# Editing a nanobody against a MarR family regulator

The target was a MarR family transcriptional regulator from Desulfuromonadia.

Target sequence: MREKEQIPEVIDNFRRMFQAVGMLARAIEKETELTGPQLWAVKLLAQGAPMRVSELARQMYLKPATVVGIVDRLEMKELVTRRRSSKDRRAVDLELTALGKDLAGRSPEVAQVMLVEGLAALSDEEFRAAAEGLRQVVRILGADKIVPQPLHR

Starting nanobody, numbered sequentially along the chain: QVQLVESGGGSVQAGGSLRLSCAASGTIFLIQSMGWFRQAPGKEREGVAALKTFGGKTYYADSVKGRFTVSLDNAKNTVYLQMNSLKPEDTALYYCAAALGRDLRYLMSGDANYWGQGTQVTVSA

In silico complex, binder last:
């Protein structure tokens, strides 16, 4: 039998995980005046610009129409520019402005990227333990058929 | 609010070692990079070593590569600077710094949100 006091600590850690995502989203908005998705778009462009809207949407796991709205807001804030592609004059490439590059470097990382990078840095043993634990939680909740969405929609 | 408290400074002869500690408290969950700076009398403060609080990446100034190691103990919210093969030119006041952003080049240029008070390291010839 598992020690009874260990279950409450495990449940508290789940609560911490969900709370941490919310707290980070609020900190992002406070520090940047951007939503999580808006900041994520800026950070992806910092890594991979010039980039098409379709590629940005693919990387964000969002529909292109949703990403057009994000880009429109970023352009209004002078963080992103649209520029005609030199390879295909009808195509539009997205680029960060100098202000956008500065914001990307000074701002907090979004939760999904933190987790991806953190998991990649674990030892093989640590990664297997984390992955197995998450698999068990998904099974317990009956959630294995849910189509996943990004952590900060 | 984040508070950073350095410790572990002192006097040592050239070739010796010291380990600095920087304990962080407050809303430290939001901190994504931490690092060490130093300032010798009459000189500008310079970045020494930094790390991301996640993902395992580090950065070192050329002057300390191979001699200094930065590490993080997440359970204690403490960043360490292990300084080996110390030279008289390493004599300085050493500061801990922390930032909300993870780009270590920004941190190393001094773009940090929080600073400690500093701990003195003196290396005798």
């Amino acid at each position: 039998m598992r020690e009874k006091e260990q279950i409450p600590e495990v449940i508290d850690n789940f609560r911490r995980m969900f709370q941490a995502v919310g707290m980070l989203a609020r900190a992002i908005e406070k520090e940047t005046e951007l939503t999580g998705p808006q900041l994520w778009a800026v950070k992806l462009l910092a890594q991979g610009a010039p980039m098409r809207v379709s590629e940005l949407a693919r990387q964000m796991y969002l529909k292109p129409a949703t990403v057009v709205g994000i880009v429109d807001r970023l352009e209004m804030k002078e963080l992103v520019t649209r520029r005609r592609s030199s390879k295909d004059r009808r195509a539009v490439d997205l680029e960060l402005t100098a202000l956008g590059k500065d914001l990307a470097g000074r701002s907090p990382e979004v939760a999904q990227v933190m987790l991806v990078e953190g998991l990649a840095a674990l030892s093989d043993e640590e990664f297997r333990a984390a992955a197995e634990g998450l698999r068990q939680v998904v099974r317990i909740l009956g959630a294995d058929k849910i189509v996943p969405q990004p952590l900060h929609r | 609010q984040v508070q950073l408290v350095e410790s572990g400074g002192g006097s040592v002869q050239a070739g010796g070692s010291l380990r600095l500690s920087c304990a962080a408290s407050g809303t430290i969950f939001l901190i994504q990079s931490m690092g060490w700076f130093r300032q010798a009398p009459g000189k500008e403060r310079e970045g020494v070593a930094a790390l991301k609080t996640f993902g395992g990446k580090t950065y070192y100034a050329d002057s300390v590569k191979g001699r200094f190691t930065v590490s993080l103990d997440n359970a204690k919210n403490t960043v360490y600077l292990q300084m080996n093969s110390l030279k008289p030119e390493d004599t300085a006041l050493y500061y801990c710094a922390a930032a909300l952003g993870r780009d270590l080049r920004y941190l190393m240029s001094g773009d940090a949100n929080y600073w400690g008070q500093g701990t003195q390291v003196t290396v005798s010839a």

All structures here, and the binding outcomes drawn from their interfaces, were computed rather than measured.

## 1. G101T+D103N

With G101T+D103N in CDR3, the mutant was predicted to bind about as tightly as the starting design. Binder G101 had only grazed target R106, S107 and P108, whereas threonine packed against R106 and hydrogen-bonded to the target backbone at G105. At binder position 103, asparagine loosened the packing that aspartate had made with target G105. Gain and loss may have cancelled, and the starting design remained the template.

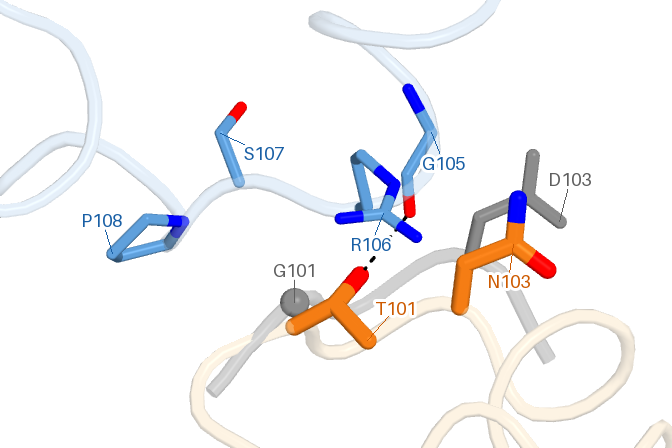
G101T+D103N beside target G105, R106, S107 and P108, with old side chains in gray, new ones in orange and target residues in blue. Here and below, any dashes link polar atoms that lie close in one sampled model; the text follows the consensus of the predictions, so the two can differ.

## 2. Y106P

The CDR3 edit Y106P was predicted to bind more weakly than the template and was dropped. The tyrosine had lain against target G105 and R106, but the mutant could not be placed with confidence. Proline lacks the broad aromatic face and constrains the backbone, and either could have mattered.

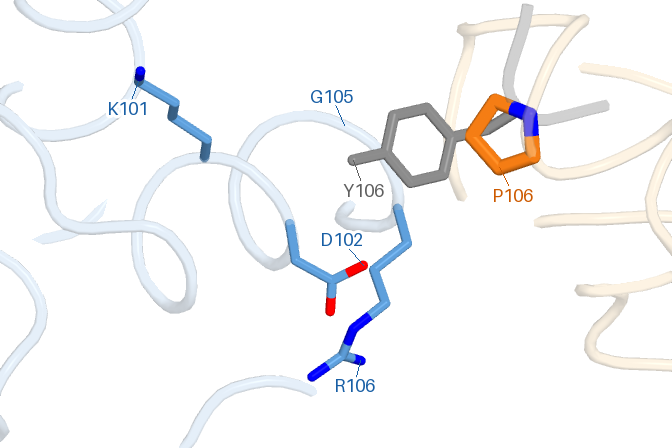
Y106P with target K101, D102, G105 and R106.

## 3. Q32M

Q32M, in CDR1, also weakened predicted binding and was set aside. Glutamine had packed against target P108 and E109 and hydrogen-bonded to the E109 backbone. Methionine touched E109 and M114 but lost P108 and the hydrogen bond. Binder F29 picked up target L24, while binder F54 traded target M114 for G118. The extra nonpolar contact apparently could not replace the amide's hold on the target loop.

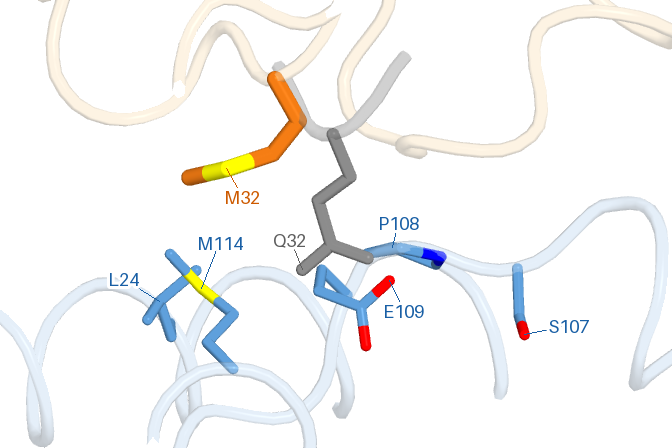
Q32M with target L24, S107, P108, E109 and M114.

## 4. Q32P+G55R

The Q32P+G55R mutant was predicted to bind far more weakly, so the template stood. Proline removed the CDR1 amide that bonded to target E109. In CDR2, a long arginine replaced a glycine that had skimmed target E117, G118 and A121. No reliable pose emerged, and the loss could not be assigned to either edit alone.

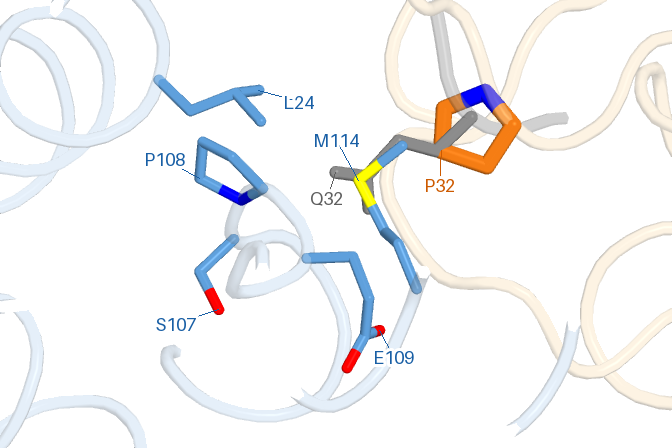
Q32P with target L24, S107, P108, E109 and M114.

## 5. K52D

Predicted binding was essentially unchanged by K52D in CDR2. The lysine had only brushed target E117, and aspartate made no consistent contact with the target. Reversing the charge probably cost little because the lysine was hardly engaged in this template. The edit was not kept.

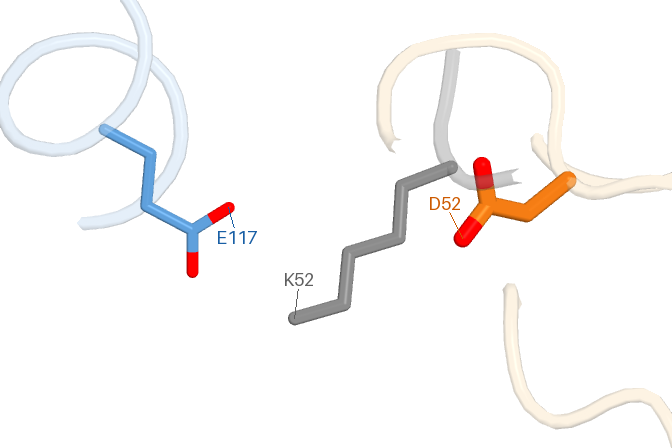
K52D with target E117.

## 6. G101D

G101D in CDR3 was predicted to bind far more weakly and was discarded. The glycine had sat lightly against target R106, S107 and P108, and the aspartate mutant had no dependable pose. Since threonine had been tolerated in mutant 1, charge was a likelier cause than size. A carboxylate may have been costly to bury against this backbone, even with an arginine nearby.

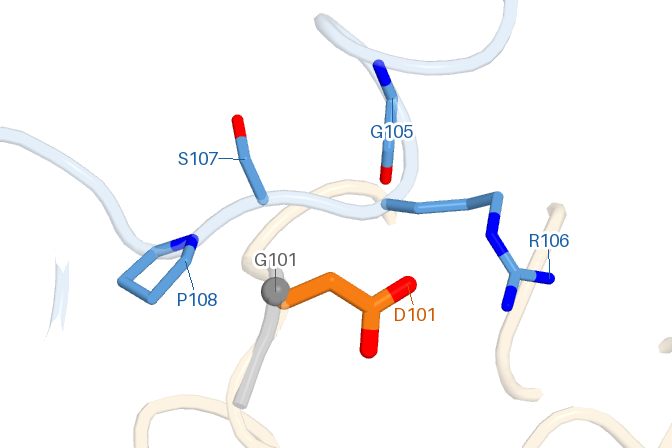
G101D with target G105, R106, S107 and P108.

## 7. L100V

With L100V in CDR3, the nanobody was predicted to bind more tightly, and this mutant became the template. Leucine had packed against target E31 and P108, while the shorter valine packed only against P108. Binder R102 gave up its packing with target E109 and its salt bridge with E117. It instead lay against target R106 and hydrogen-bonded to that residue's backbone, despite their like charges. The smaller side chain may have let CDR3 settle differently, though the contacts alone did not explain the gain.

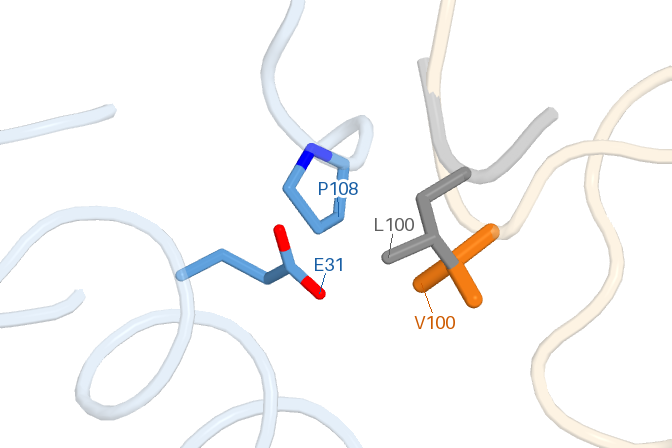
L100V with target E31 and P108.

## 8. F29V

The CDR1 mutant F29V was predicted to bind about as tightly as the new template. Phenylalanine had covered target A20 and M23, whereas valine reached only M23. Binder L30 also came to pack against M23, perhaps compensating on this nonpolar helix face. F29 was retained.

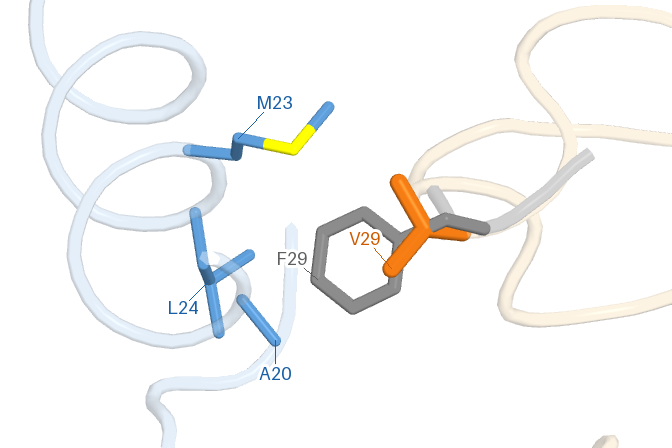
F29V with target A20, M23 and L24.

## 9. G55M

For G55M in CDR2, the prediction was weaker binding, and the template stayed. Glycine had skimmed target E117, G118 and A121, but methionine merely grazed E117. The neighboring binder F54 lost its packing with target E109 and E117, and binder R102 lost its hydrogen bond to target R106. New packing appeared, of binder F29, L30 and R102 against target L24, M23 and E109 respectively. The long side chain seemed to have pushed CDR2 out of its seat.

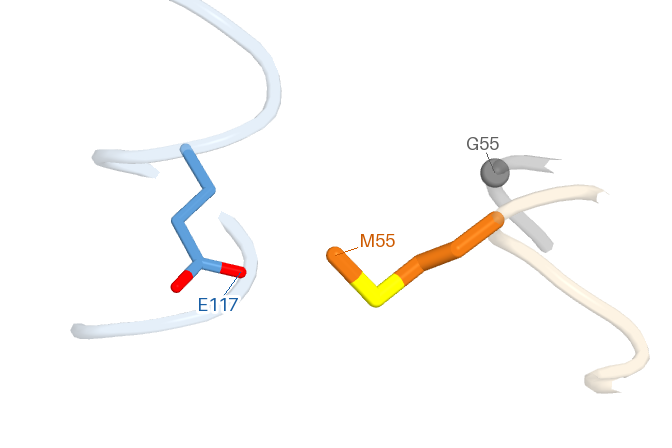
G55M with target E117, the old binder superimposed on the new pose.

## 10. R102S

R102S in CDR3 was predicted to bind more tightly and was carried forward with L100V. Arginine had packed against target R106 and bonded to its backbone, at the price of bringing positive charges together. Serine only brushed target S107 and E109. Binder K52 now formed a salt bridge with target E117, while a backbone hydrogen bond between binder D103 and target G105 disappeared. Relief of the repulsion and the new ion pair plausibly outweighed the losses.

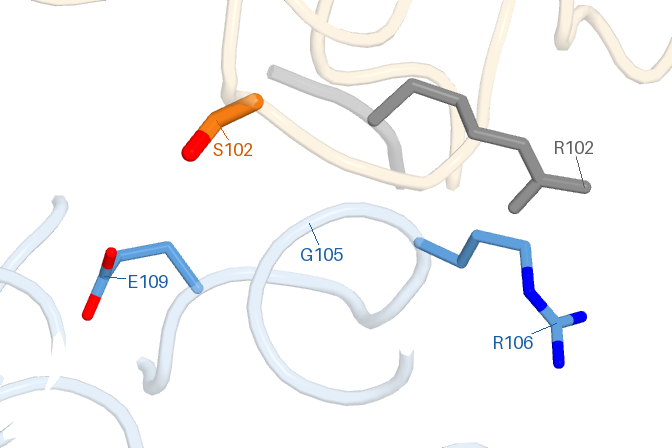
R102S with target G105, R106 and E109.

## 11. F54E+G55I

Together, the CDR2 edits F54E+G55I were predicted to bind far more weakly and were rejected. The phenylalanine had rested on target E109, M114 and E117, with the glycine beside it close to the target helix. The mutant gave no trustworthy pose. Glutamate would bring negative charge to an acidic patch, and isoleucine could crowd the helix, but their effects were not separated.

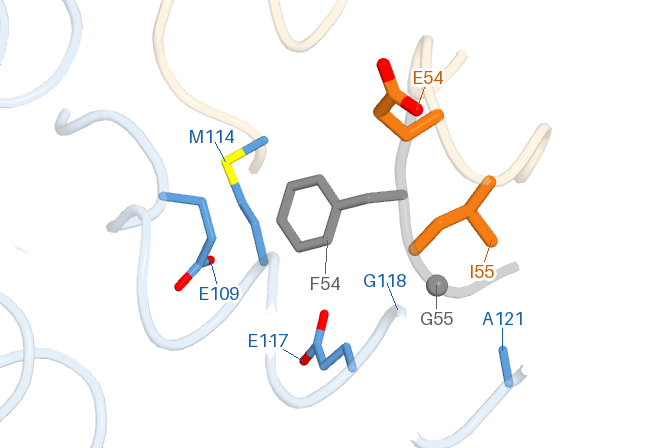
F54E+G55I with target E109, M114, E117, G118 and A121.

## 12. G101L

G101L left predicted binding about where it was. Leucine packed against target R106, where the CDR3 glycine had lightly touched the stretch from G105 to P108. Like threonine earlier, an uncharged side chain apparently fitted here without adding much. The template was unchanged.

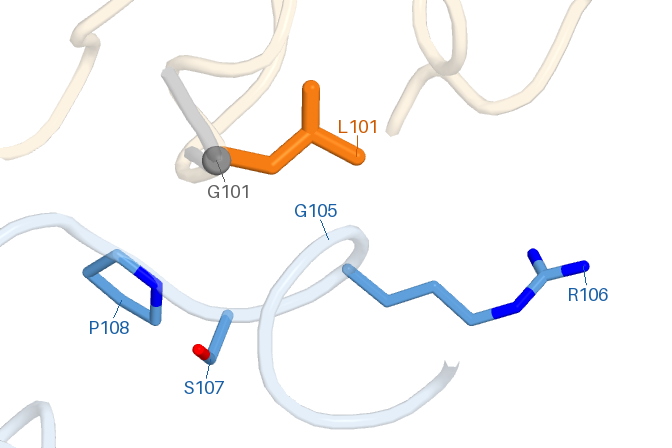
G101L with target G105, R106, S107 and P108.

## 13. F54Y

The F54Y mutant was likewise predicted to bind about as tightly as the template. The CDR2 tyrosine kept the packing against target M114 and E117 but not E109, and binder Q32 gained contact with M114. Either aromatic ring seemed to serve, with no evident benefit from the hydroxyl, so F54 stayed.

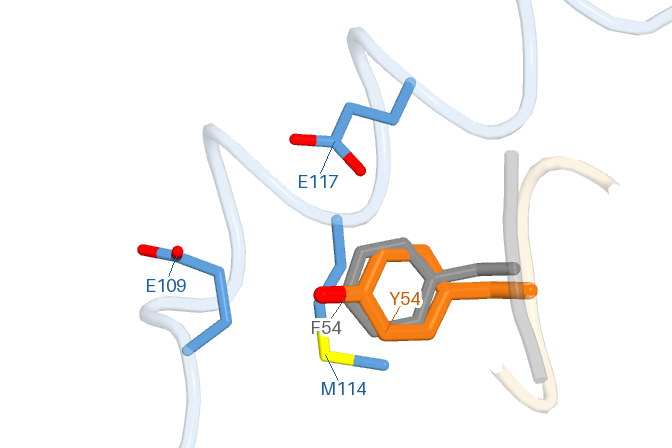
F54Y with target E109, M114 and E117.

## 14. L30Y+G55S

L30Y+G55S was predicted to bind more tightly and became the template. In CDR1, leucine had packed against target L24 and A27, and tyrosine instead spanned M23 and A27. In CDR2, serine packed against target E117, which glycine had only skimmed. Binder Q32 also reached target M114, and binder S102 hydrogen-bonded to target E109. A broad ring on the nonpolar helix and a small residue at 55 may both have improved the fit, but neither edit was tried alone.

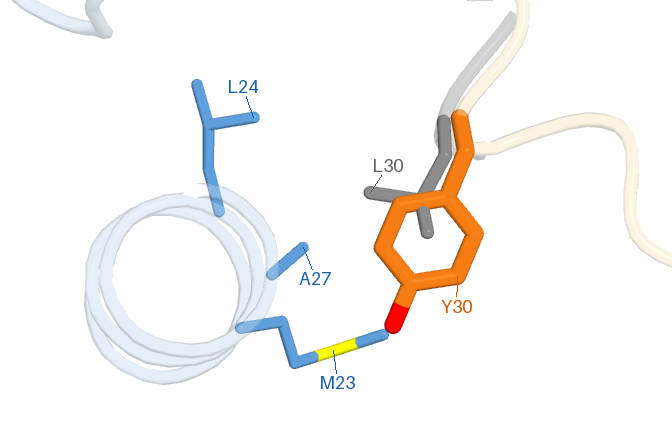
L30Y with target M23, L24 and A27.

## 15. A99G+G101L

Combining A99G+G101L in CDR3 gave a mutant predicted to bind more weakly, and it was not kept. Position 99 had no consistent target contact before or after, while L101 turned glycine's light touch into packing against target R106, S107 and P108. However, binder Q32 lost target M114, binder D103 lost target G105, and binder Y106 lost a hydrogen bond to target D102. G101L alone had been neutral, which suggested that A99G loosened the loop, although the template had changed in between.

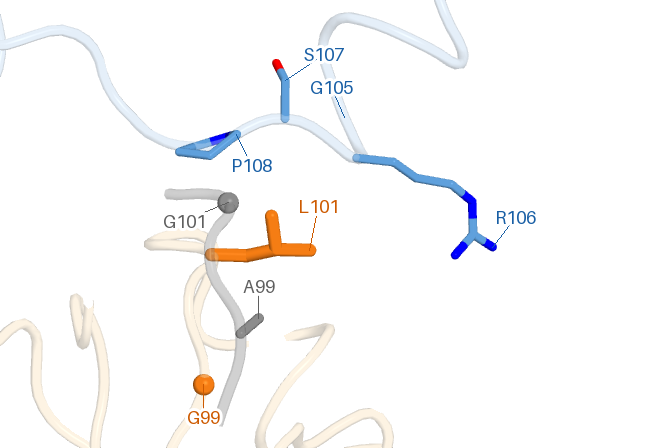
A99G+G101L with target G105, R106, S107 and P108.

## 16. V100T

V100T in CDR3 made no clear difference to predicted binding. Valine had only grazed target E31, R106, S107 and P108 in this template, and the similarly shaped threonine hydrogen-bonded to E31. The bond may only have repaid the cost of taking these polar groups out of water. Valine was retained.

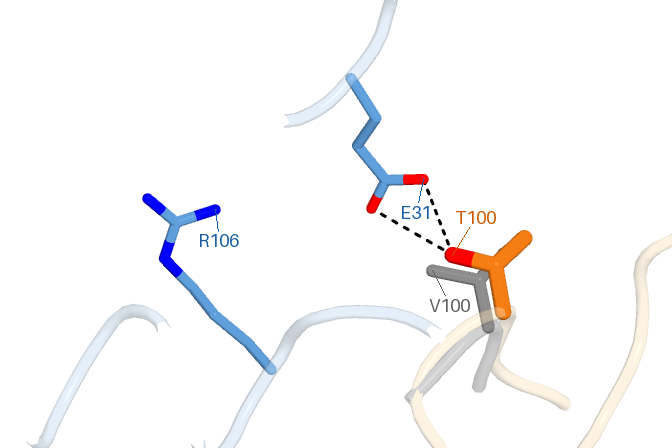
V100T with target E31 and R106.

## What the predictions favor for this target

The best design was mutant 14, carrying L30Y+G55S+L100V+R102S. It had a confidently modelled interface and was predicted to bind far more tightly than the starting nanobody.

Final sequence: QVQLVESGGGSVQAGGSLRLSCAASGTIFYIQSMGWFRQAPGKEREGVAALKTFSGKTYYADSVKGRFTVSLDNAKNTVYLQMNSLKPEDTALYYCAAAVGSDLRYLMSGDANYWGQGTQVTVSA

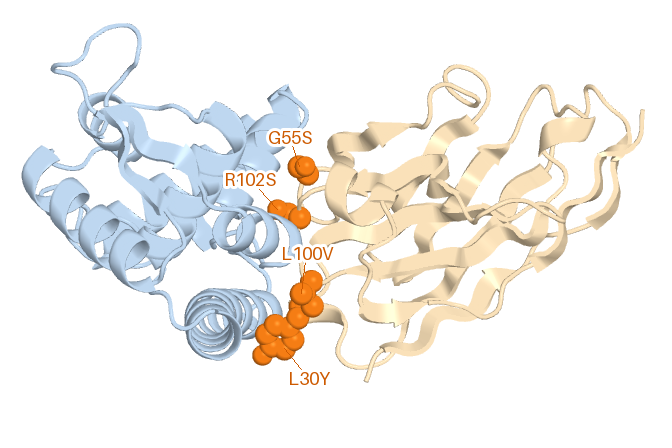
The whole final complex, with the target in pale blue, the binder in pale orange and side chains that differ from the start as orange spheres.

In CDR1, the predictions favored hydrophobic or aromatic side chains at 29 and 30, covering target A20, M23 and A27, with valine tolerated at 29. Binder Q32 held the target loop at P108 and E109, and its hydrogen-bonding amide was preferred to methionine.

In CDR2, they favored an aromatic ring at 54 over target M114 and E117, with a small glycine or serine at 55. Binder K52 paired with target E117 in the final design, although it had been dispensable in the starting one.

In CDR3, they favored a short, branched residue at 100 and serine at 102, which hydrogen-bonded to target E109 and avoided placing a positive charge beside target R106. Position 101 accepted uncharged side chains. Binder D103 and Y106 packed against target G105, with the tyrosine also lying against target R106 and bonding to D102. Binder D111 remained near the like-charged target D102, a possible liability that went untested.

The predictions argued against aspartate at binder position 101, proline at 106 and a bulky side chain at 55. Proline at 32, glutamate at 54 and glycine at 99 were also suspect, though each appeared only alongside another edit.